The target is an IraD/Gp25-like domain-containing protein from Lachnospiraceae.

Target sequence: MAVVFVGFDYMNEEIVAEIKRNVTALLETPEGSCPGDRAYGISFDFVDMPINVAKNLAALSVIDKLEVYEPRVELKEITTETDLESGHLKNIYLIGPNKDYEETEADEE

Starting nanobody, numbered sequentially along the chain: QVQLVESGGGSVQAGGSLRLSCAASGVGNSLRLMGWFRQAPGKQREFVAAIYVSNGLTYYADSVKGRFTITRDNAKNTMYLQMDSLKPEDTAVYYCNAILRRGFGDYNVYWGQGTQVTVSS

Computed backbone of the complex, before any changes:
């Protein structure tokens, strides 16, 4: 899984860095590997499914986890590239600001 | 009980248009994605288009991009596939697909019965 961050130019640089760290940690952590929160992270256990169904399930998992663990962002687009090292196709997830999220100084940090 | 009911299939000349519908019932608040797959004789079932319930994000197979448009009626759990500029290569049985979420990492995949689309040259 590869991630590209888009559309954060208007936001505070330190807040953007925090968002990127949070999203990266979430998406690179295997679900069930975090002792205090077994739901944290991503699982792609869809091996019994046709490949295009598995892609849809993977994207849903990303959307659902971002809603819980970093709601300031949302999935904007999915594209496909050839992985240069393996030669296989891989999904690229474009992640940007969540339009429905309201950022205020009342947000707890 | 989850049910997916397709309609709108039929025969059309190349260059023509068809609109498929799929109504989902028995899904409650669990519905997360609806989509279309198709299967031509002697071929594996292939992805056509999908729409995500929560954010309306859509995406398409390269072979149909620019010709097909997927939409969803938020109030009715019904999705539509507008198929324009149809080609004989689009001839297939089109299957409605739905993915429901029971919990994190716990998804169920449902299929409709299929509707035949035939495009004559």
């Amino acid at each position: 899984m590869a991630v590209v961050f888009v559309g954060f130019d208007y936001m505070n640089e330190e807040i953007v860095a925090e968002i990127k760290r949070n999203v990266t940690a979430l998406l690179e952590t295997p679900e069930g590997s975090c002792p205090g929160d077994r739901a944290y992270g991503i699982s792609f256990d869809f091996v019994d499914m046709p490949i295009n169904v598995a892609k849809n399930l993977a994207a849903l998992s990303v959307i659902d986890k971002l809603e819980v663990y970093e709601p300031r962002v949302e999935l904007k687009e999915i594209t496909t590239e050839t992985d240069l090292e393996s030669g296989h196709l891989k999904n690229i997830y474009l992640i940007g600001p969540n339009k429905d999220y309201e950022e205020t100084e009342a947000d707890e940090e | 009980q989850v049910q997916l009911v397709e309609s709108g299939g039929g025969s059309v000349q190349a260059g023509g248009s068809l609109r498929l519908s799929c109504a989902a019932s028995g899904v409650g608040n669990s519905l997360r994605l609806m989509g279309w797959f198709r299967q031509a004789p002697g071929k594996q079932r292939e992805f056509v288009a999908a729409i995500y319930v929560s954010n309306g994000l859509t995406y398409y197979a390269d072979s149909v991009k620019g010709r097909f448009t997927i939409t969803r009626d938020n109030a009715k759990n019904t999705m539509y596939l507008q198929m324009d500029s149809l080609k004989p290569e689009d001839t297939a049985v089109y299957y409605c697909n739905a993915i429901l979420r029971r919990g994190f990492g716990d998804y169920n995949v449902y299929w409709g019965q299929g509707t035949q689309v035939t495009v004559s040259s």

All structures and binding changes here are computed predictions, not measurements.

Round 1 makes Y52F and S54H in CDR2 and F104L in CDR3. Y52 rests on target A59, L60 and I63, S54 grazes I63 and E67, and F104 lies against D64, K65 and V68. The modelled interface improves, and the variant becomes the incumbent. F52 adds target I78, L104 keeps its predecessor's partners, and H54 makes no lasting contact. Dropping the hydroxyl may suit the nonpolar patch under binder position 52, though no mutation is isolated.

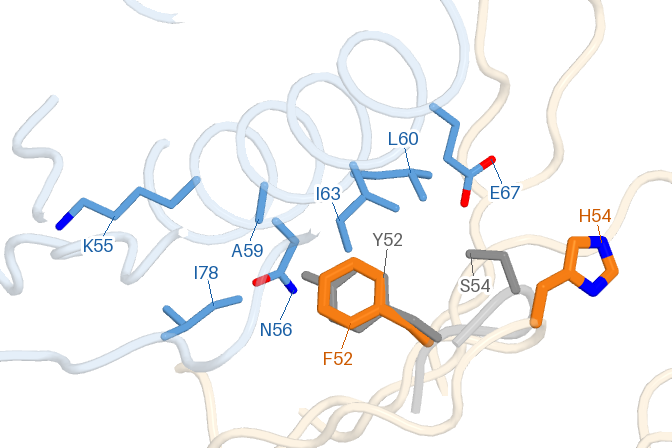
Y52F and S54H near target A59, L60, I63 and I78, with old side chains gray, new ones orange and target residues blue. Here and below, any dashes link polar atoms that lie close in one sampled model; the description keeps to bonds found in a majority of the models.

Round 2 tries R102P, L104F and V109D in CDR3. R102 has no regular partner, L104 touches target D64, K65 and V68, and V109 sits on M49, V53 and L57. The set is predicted to destabilize the complex severely and is dropped. No reliable pose emerges. A carboxylate on a hydrophobic patch is a likely culprit, and proline may also distort the loop.

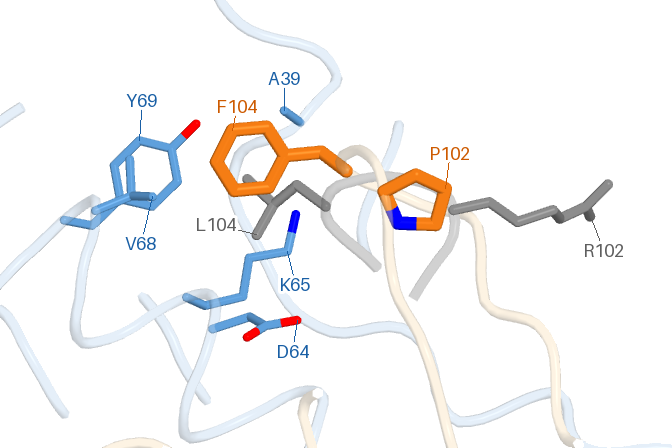
L104F and R102P with target D64, K65 and V68.

Round 3 pairs N97S with G105L, both in CDR3. N97 only brushes target N56, and G105 brushes E31 and K65. The modelled interface deteriorates sharply, so the incumbent stays. The binder cannot be placed with confidence. Such faint contacts explain little, but the loop may need glycine's backbone freedom.

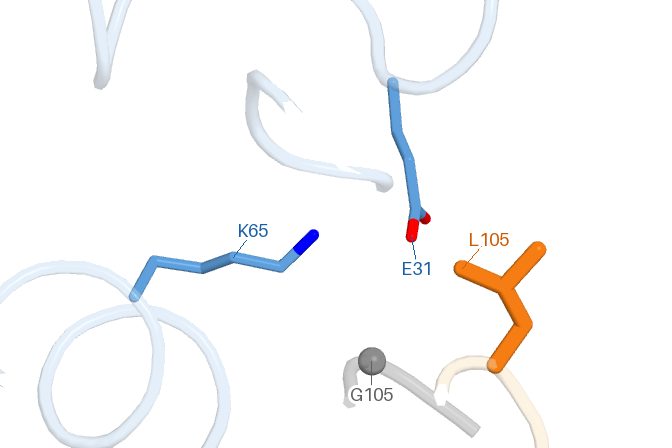
G105L, laid onto the earlier pose, beside target E31 and K65.

Round 4 brings Y59N in CDR2 and L104M. Y59 hydrogen-bonds to target N56 and leans on I78, while L104 meets D64, K65 and V68. The prediction is essentially unchanged, and neither mutation is kept. N59 hardly reaches target I78, and M104 holds only K65, suggesting some tolerance at both positions.

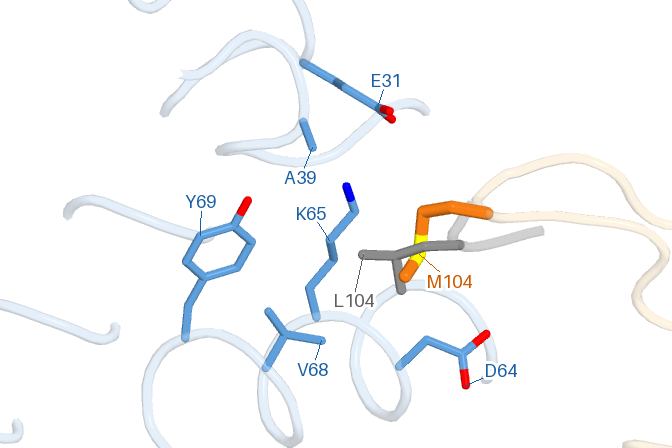
L104M near target D64, K65 and V68.

Round 5 combines L33S in CDR1, L57I in CDR2 and G103S in CDR3. Binder L33 skims target N56 and L60, binder L57 lies on L75, E77 and I78, and G103 has no consistent contact. Together they are predicted to stabilize the complex, giving a new incumbent. I57 contacts target L75, K76 and I78, S33 skims L60, and S103 stays free. Branched isoleucine may fit this strand better, but its share of the gain is unknown.

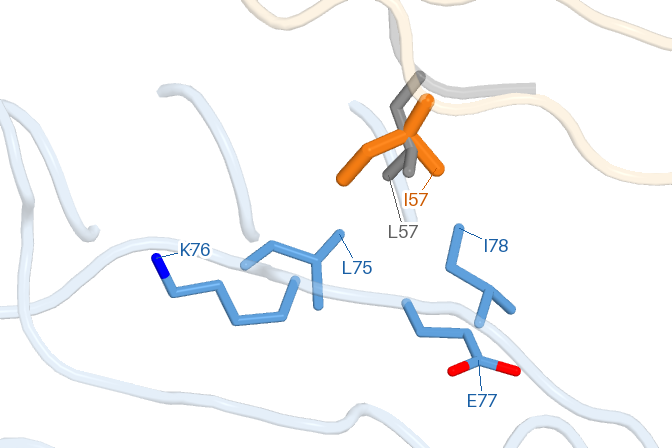
L57I against target L75, K76, E77 and I78.

Round 6 tests R32V alone. This CDR1 arginine lies along target L60 and forms a salt bridge with D64. The modelled interface deteriorates badly, and R32 stays. The variant has no dependable pose, probably because valine offers neither the reach nor the positive charge for this hydrophobic spot and its acidic neighbor.

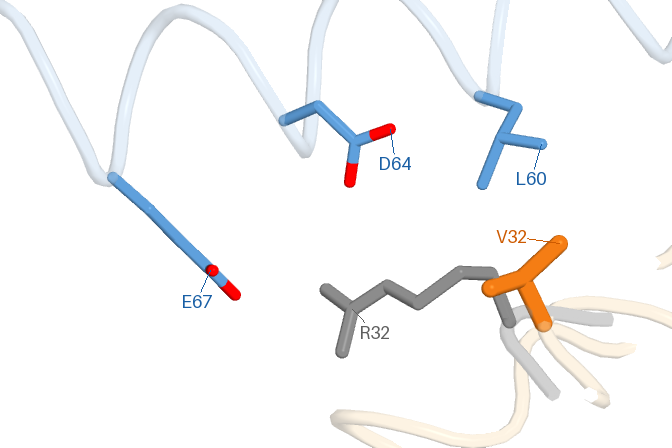
R32V near target L60, D64 and E67.

Round 7 introduces Y59H, G105Y and Y107W. Y59 touches target I78, and G105 grazes E31 and K65. Y107, in CDR3, covers target L57, L60 and S61 and hydrogen-bonds to D64. A large predicted destabilization rules the set out. The binder's placement becomes uncertain. Tryptophan lacks the hydroxyl that likely engages target D64, and both CDR3 mutations add bulk, so several causes are possible.

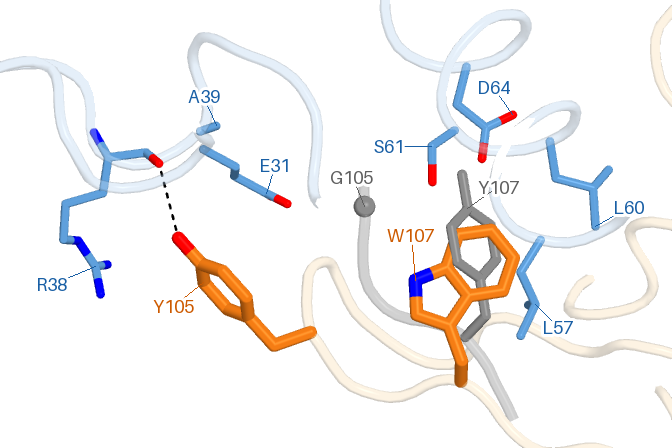
Y107W and G105Y with target E31, L57, L60, S61 and D64.

Round 8 makes G28D at a CDR1 position with no regular target contact. The modelled interface holds level, and the incumbent is retained. D28 also stays clear of the target, which probably explains the indifference. Binder S33 settles on target L60, and Y107 gains backbone hydrogen bonds to L60 and S61, without evident benefit.

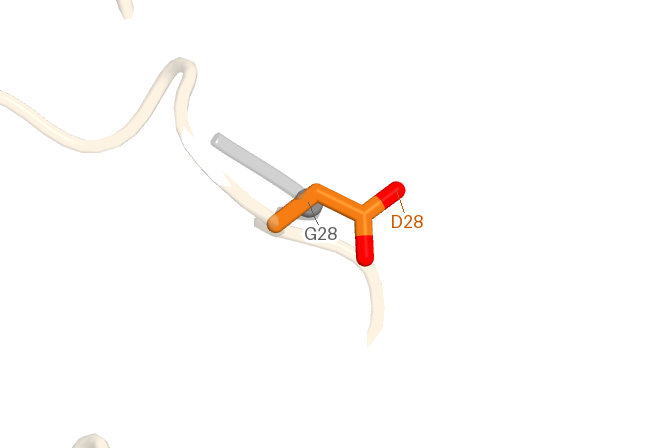
G28D, with no target residue close enough to draw.

Round 9 tries N55G in CDR2, where the asparagine lightly touches target I63 and L75. The mutation is predicted to stabilize the complex and is carried forward. G55 has no lasting contact itself, but neighboring H54 now meets target E74 and hydrogen-bonds to the L75 backbone, and binder S33 rests on L60. Glycine plausibly lets the turn bring the histidine up to the target strand.

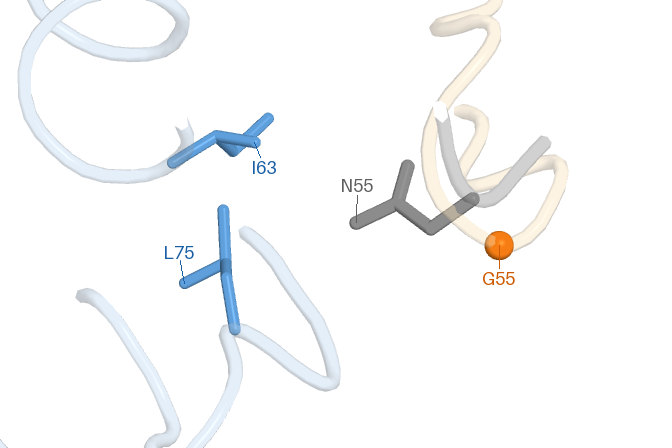
N55G beside target I63 and L75.

Round 10 makes F52M, replacing the ring that spans target A59, L60, I63 and I78. The modelled interface deteriorates, so F52 remains. M52 keeps only target L60 and I63, and binder H54 loses E74 and its bond to L75. A broad, rigid ring seems to fill this site and support the loop better than a flexible chain.

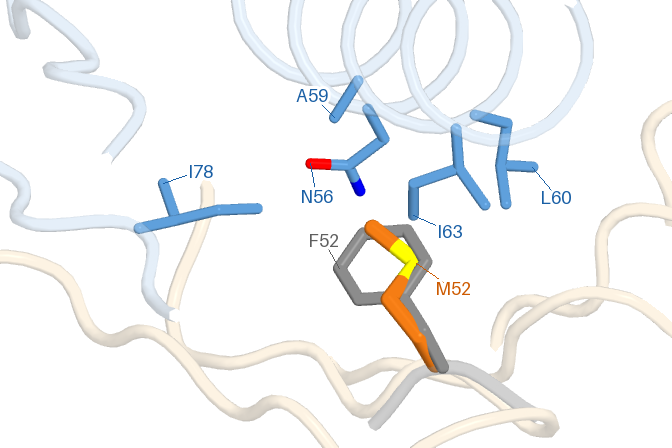
F52M among target A59, L60, I63 and I78.

Round 11 pairs I99L with Y107L in CDR3. I99 sits on target N56, L57 and L60. Y107 covers L57, L60 and S61, with hydrogen bonds to D64 and the L60 backbone. The pair is predicted to destabilize the complex greatly and is discarded. No trustworthy pose remains. A leucine side chain cannot replace tyrosine's hydrogen bonding, though the altered branching at binder position 99 may also matter.

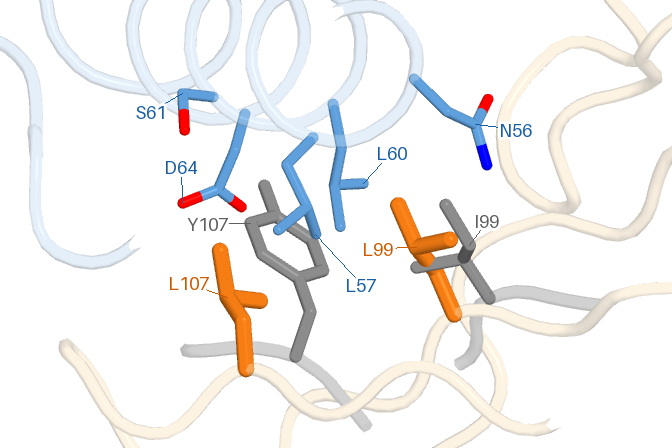
Y107L and I99L with target N56, L57, L60, S61 and D64.

Round 12 groups R32H, F52L and I57V. R32 touches target L60, F52 covers A59, L60, I63 and I78, and I57 lies on L75, K76 and I78. The modelled interface deteriorates steeply, leaving the incumbent in place. The pose is unresolved. Each replacement is smaller, so lost packing is a reasonable guess.

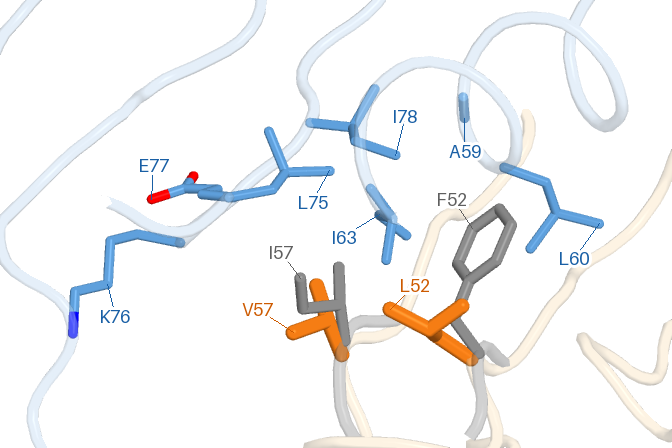
F52L and I57V, laid onto the earlier pose, near target L60, I63, L75 and I78.

Round 13 tests R101N, at a CDR3 arginine that lies against target D64. This is predicted to destabilize the complex and is not kept. N101 has no regular partner, and binder H54 loses its bond to target L75. The short, neutral amide presumably misses both the contact with the aspartate and the attraction to its charge.

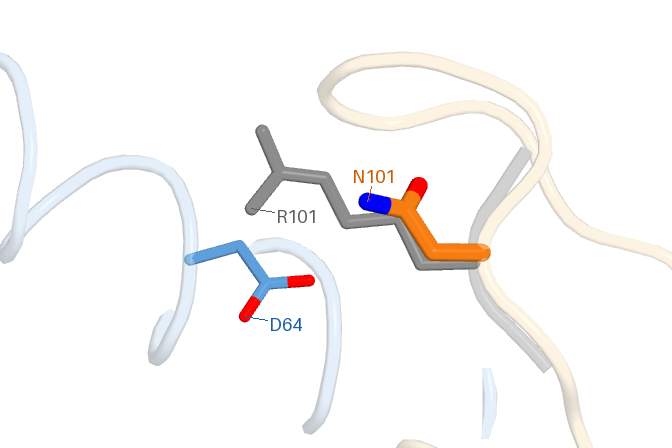
R101N beside target D64.

Round 14 applies R101F, L104I and Y107D. All three original residues contact target D64, with L104 also on K65 and V68, and Y107 on L57, L60 and S61. The modelled interface deteriorates drastically, and the set is rejected. No credible pose is found. Removing a positive charge and adding a negative one near target D64 is likely unfavorable, as is losing the tyrosine ring.

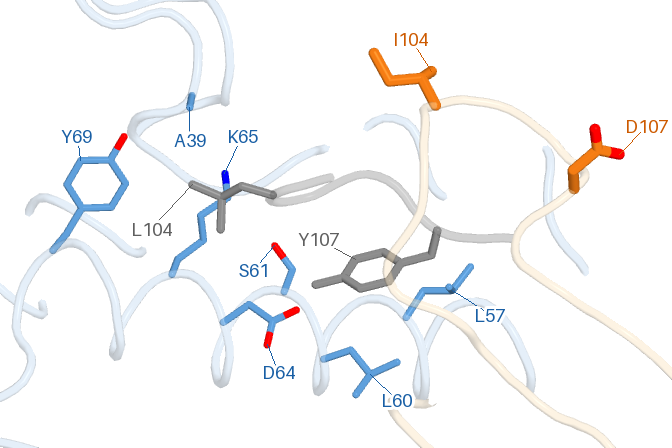
L104I and Y107D, laid onto the earlier pose, near target L57, L60, D64 and K65.

Round 15 makes I99K, where isoleucine sits on target N56, L57 and L60. The predicted destabilization is large, and I99 stays. K99 still touches both leucines but loses N56, and binder H54, I57 and V109 each give up some contact. Burying a charge against leucines probably unsettles the wider interface.

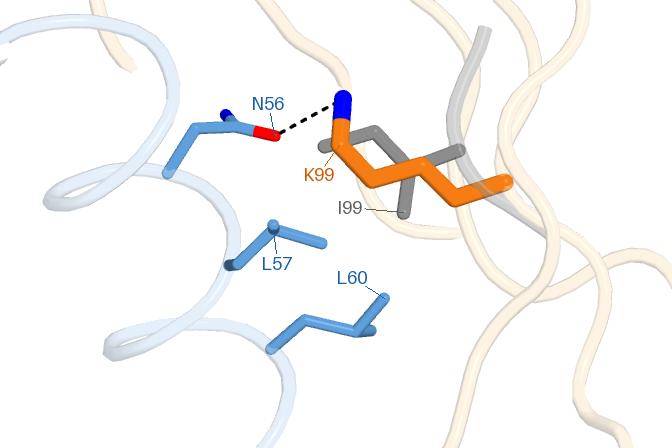
I99K against target N56, L57 and L60.

Round 16 combines H54S, L104F and G105L. H54 contacts target I63 and E74 and bonds to the L75 backbone, L104 meets D64, K65 and V68, and G105 grazes E31 and K65. The modelled interface deteriorates heavily, so the incumbent stands. S54 merely brushes target I63 and E67, F104 keeps the same partners, and L105 presses on S61 and K65. Losing the histidine's hold or the glycine's flexibility could outweigh that added packing.

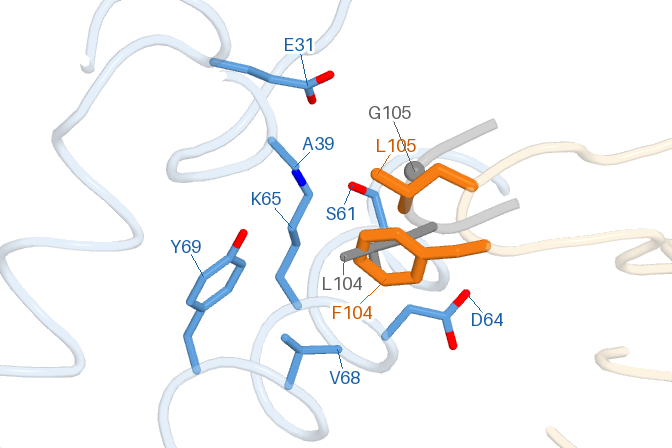
L104F and G105L with target S61, D64, K65 and V68.

Round 17 tries H54S with I57L and D106P. H54 engages target I63, E74 and L75, I57 covers L75, K76 and I78, and D106 in CDR3 has no consistent partner. The trio is predicted to destabilize the complex and is set aside. S54 hydrogen-bonds to target E67 instead, and binder L57 keeps only L75. P106 stays free, but binder L104 loses its contacts, hinting that proline reshapes CDR3 while CDR2 loosens.

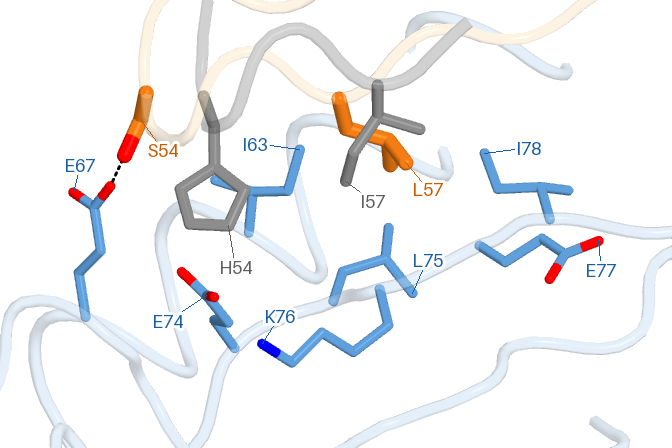
I57L and H54S near target I63, E67, E74, L75 and I78.

Round 18 joins G28D with Y59T. G28 has no regular contact, while Y59 bonds to target N56 and leans on I78. The modelled interface improves, and both mutations enter the incumbent. D28 remains unengaged and T59 keeps target I78, while binder F52 gains N56 and H54 packs against L75. Since G28D alone was neutral in an earlier background, threonine is the likelier contributor, perhaps letting CDR2 settle closer.

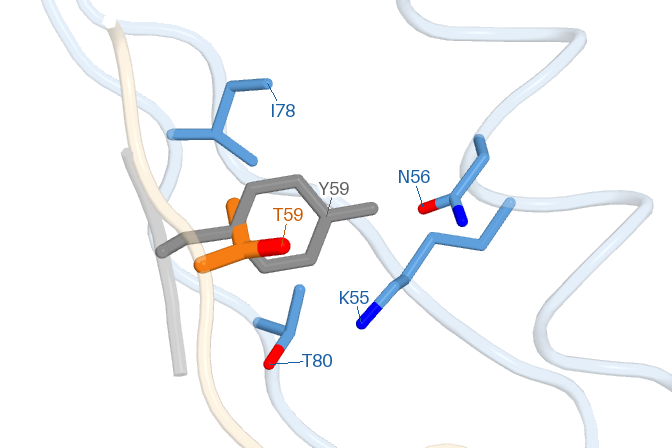
Y59T near target N56 and I78.

Round 19 makes S33T and T59P. S33 rests on target L60 and T59 on I78. The pair is predicted to destabilize the complex, and neither is adopted. T33 only skims target L60, P59 loses I78, and binder H54 loses I63, E74 and its bond to L75. Proline may disturb the strand supporting CDR2, though the extra methyl at binder position 33 could contribute.

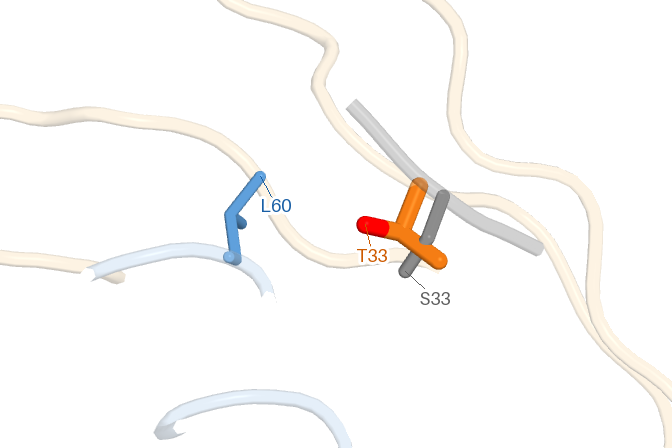
S33T beside target L60.

The best design is the round 18 incumbent, carrying G28D, L33S, Y52F, S54H, N55G, L57I, Y59T, G103S and F104L. Its modelled interface is confident and greatly improved over the start.

Final sequence: QVQLVESGGGSVQAGGSLRLSCAASGVDNSLRSMGWFRQAPGKQREFVAAIFVHGGITTYADSVKGRFTITRDNAKNTMYLQMDSLKPEDTAVYYCNAILRRSLGDYNVYWGQGTQVTVSS

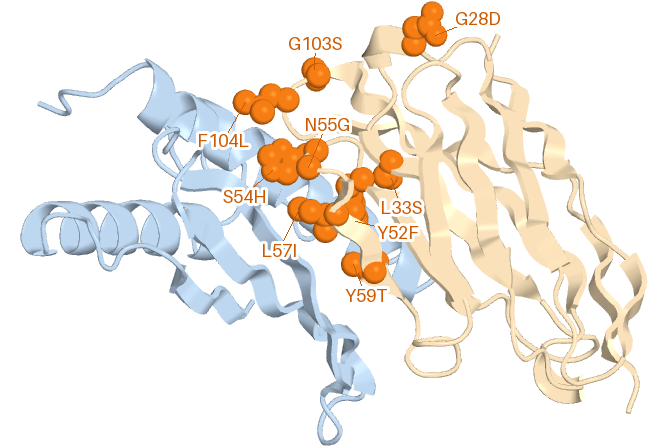
The final complex, with the target pale blue, the binder pale orange and side chains that differ from the start as orange spheres.

The predictions favor hydrophobic cover for the target's helical face around V53, L57, L60 and I63. Binder F52 supplies a ring, I99 and V109 supply branched aliphatic chains, and framework F37, F47 and W111 extend the cover over target N52 and V53. Around target D64, they favor long, positive side chains at binder positions 32 and 101, and Y107 for both packing and hydrogen bonding, with L104 alongside. Along the target strand from E74 to I78, the preferred CDR2 has H54 bonding to the backbone, a flexible G55, and compact I57 and T59.

The predictions disfavor charge at binder position 99 and shorter side chains at 32 or 101. On evidence from combined mutations only, they also argue against charge at 109, replacing G105 or Y107, and prolines in CDR2 or CDR3.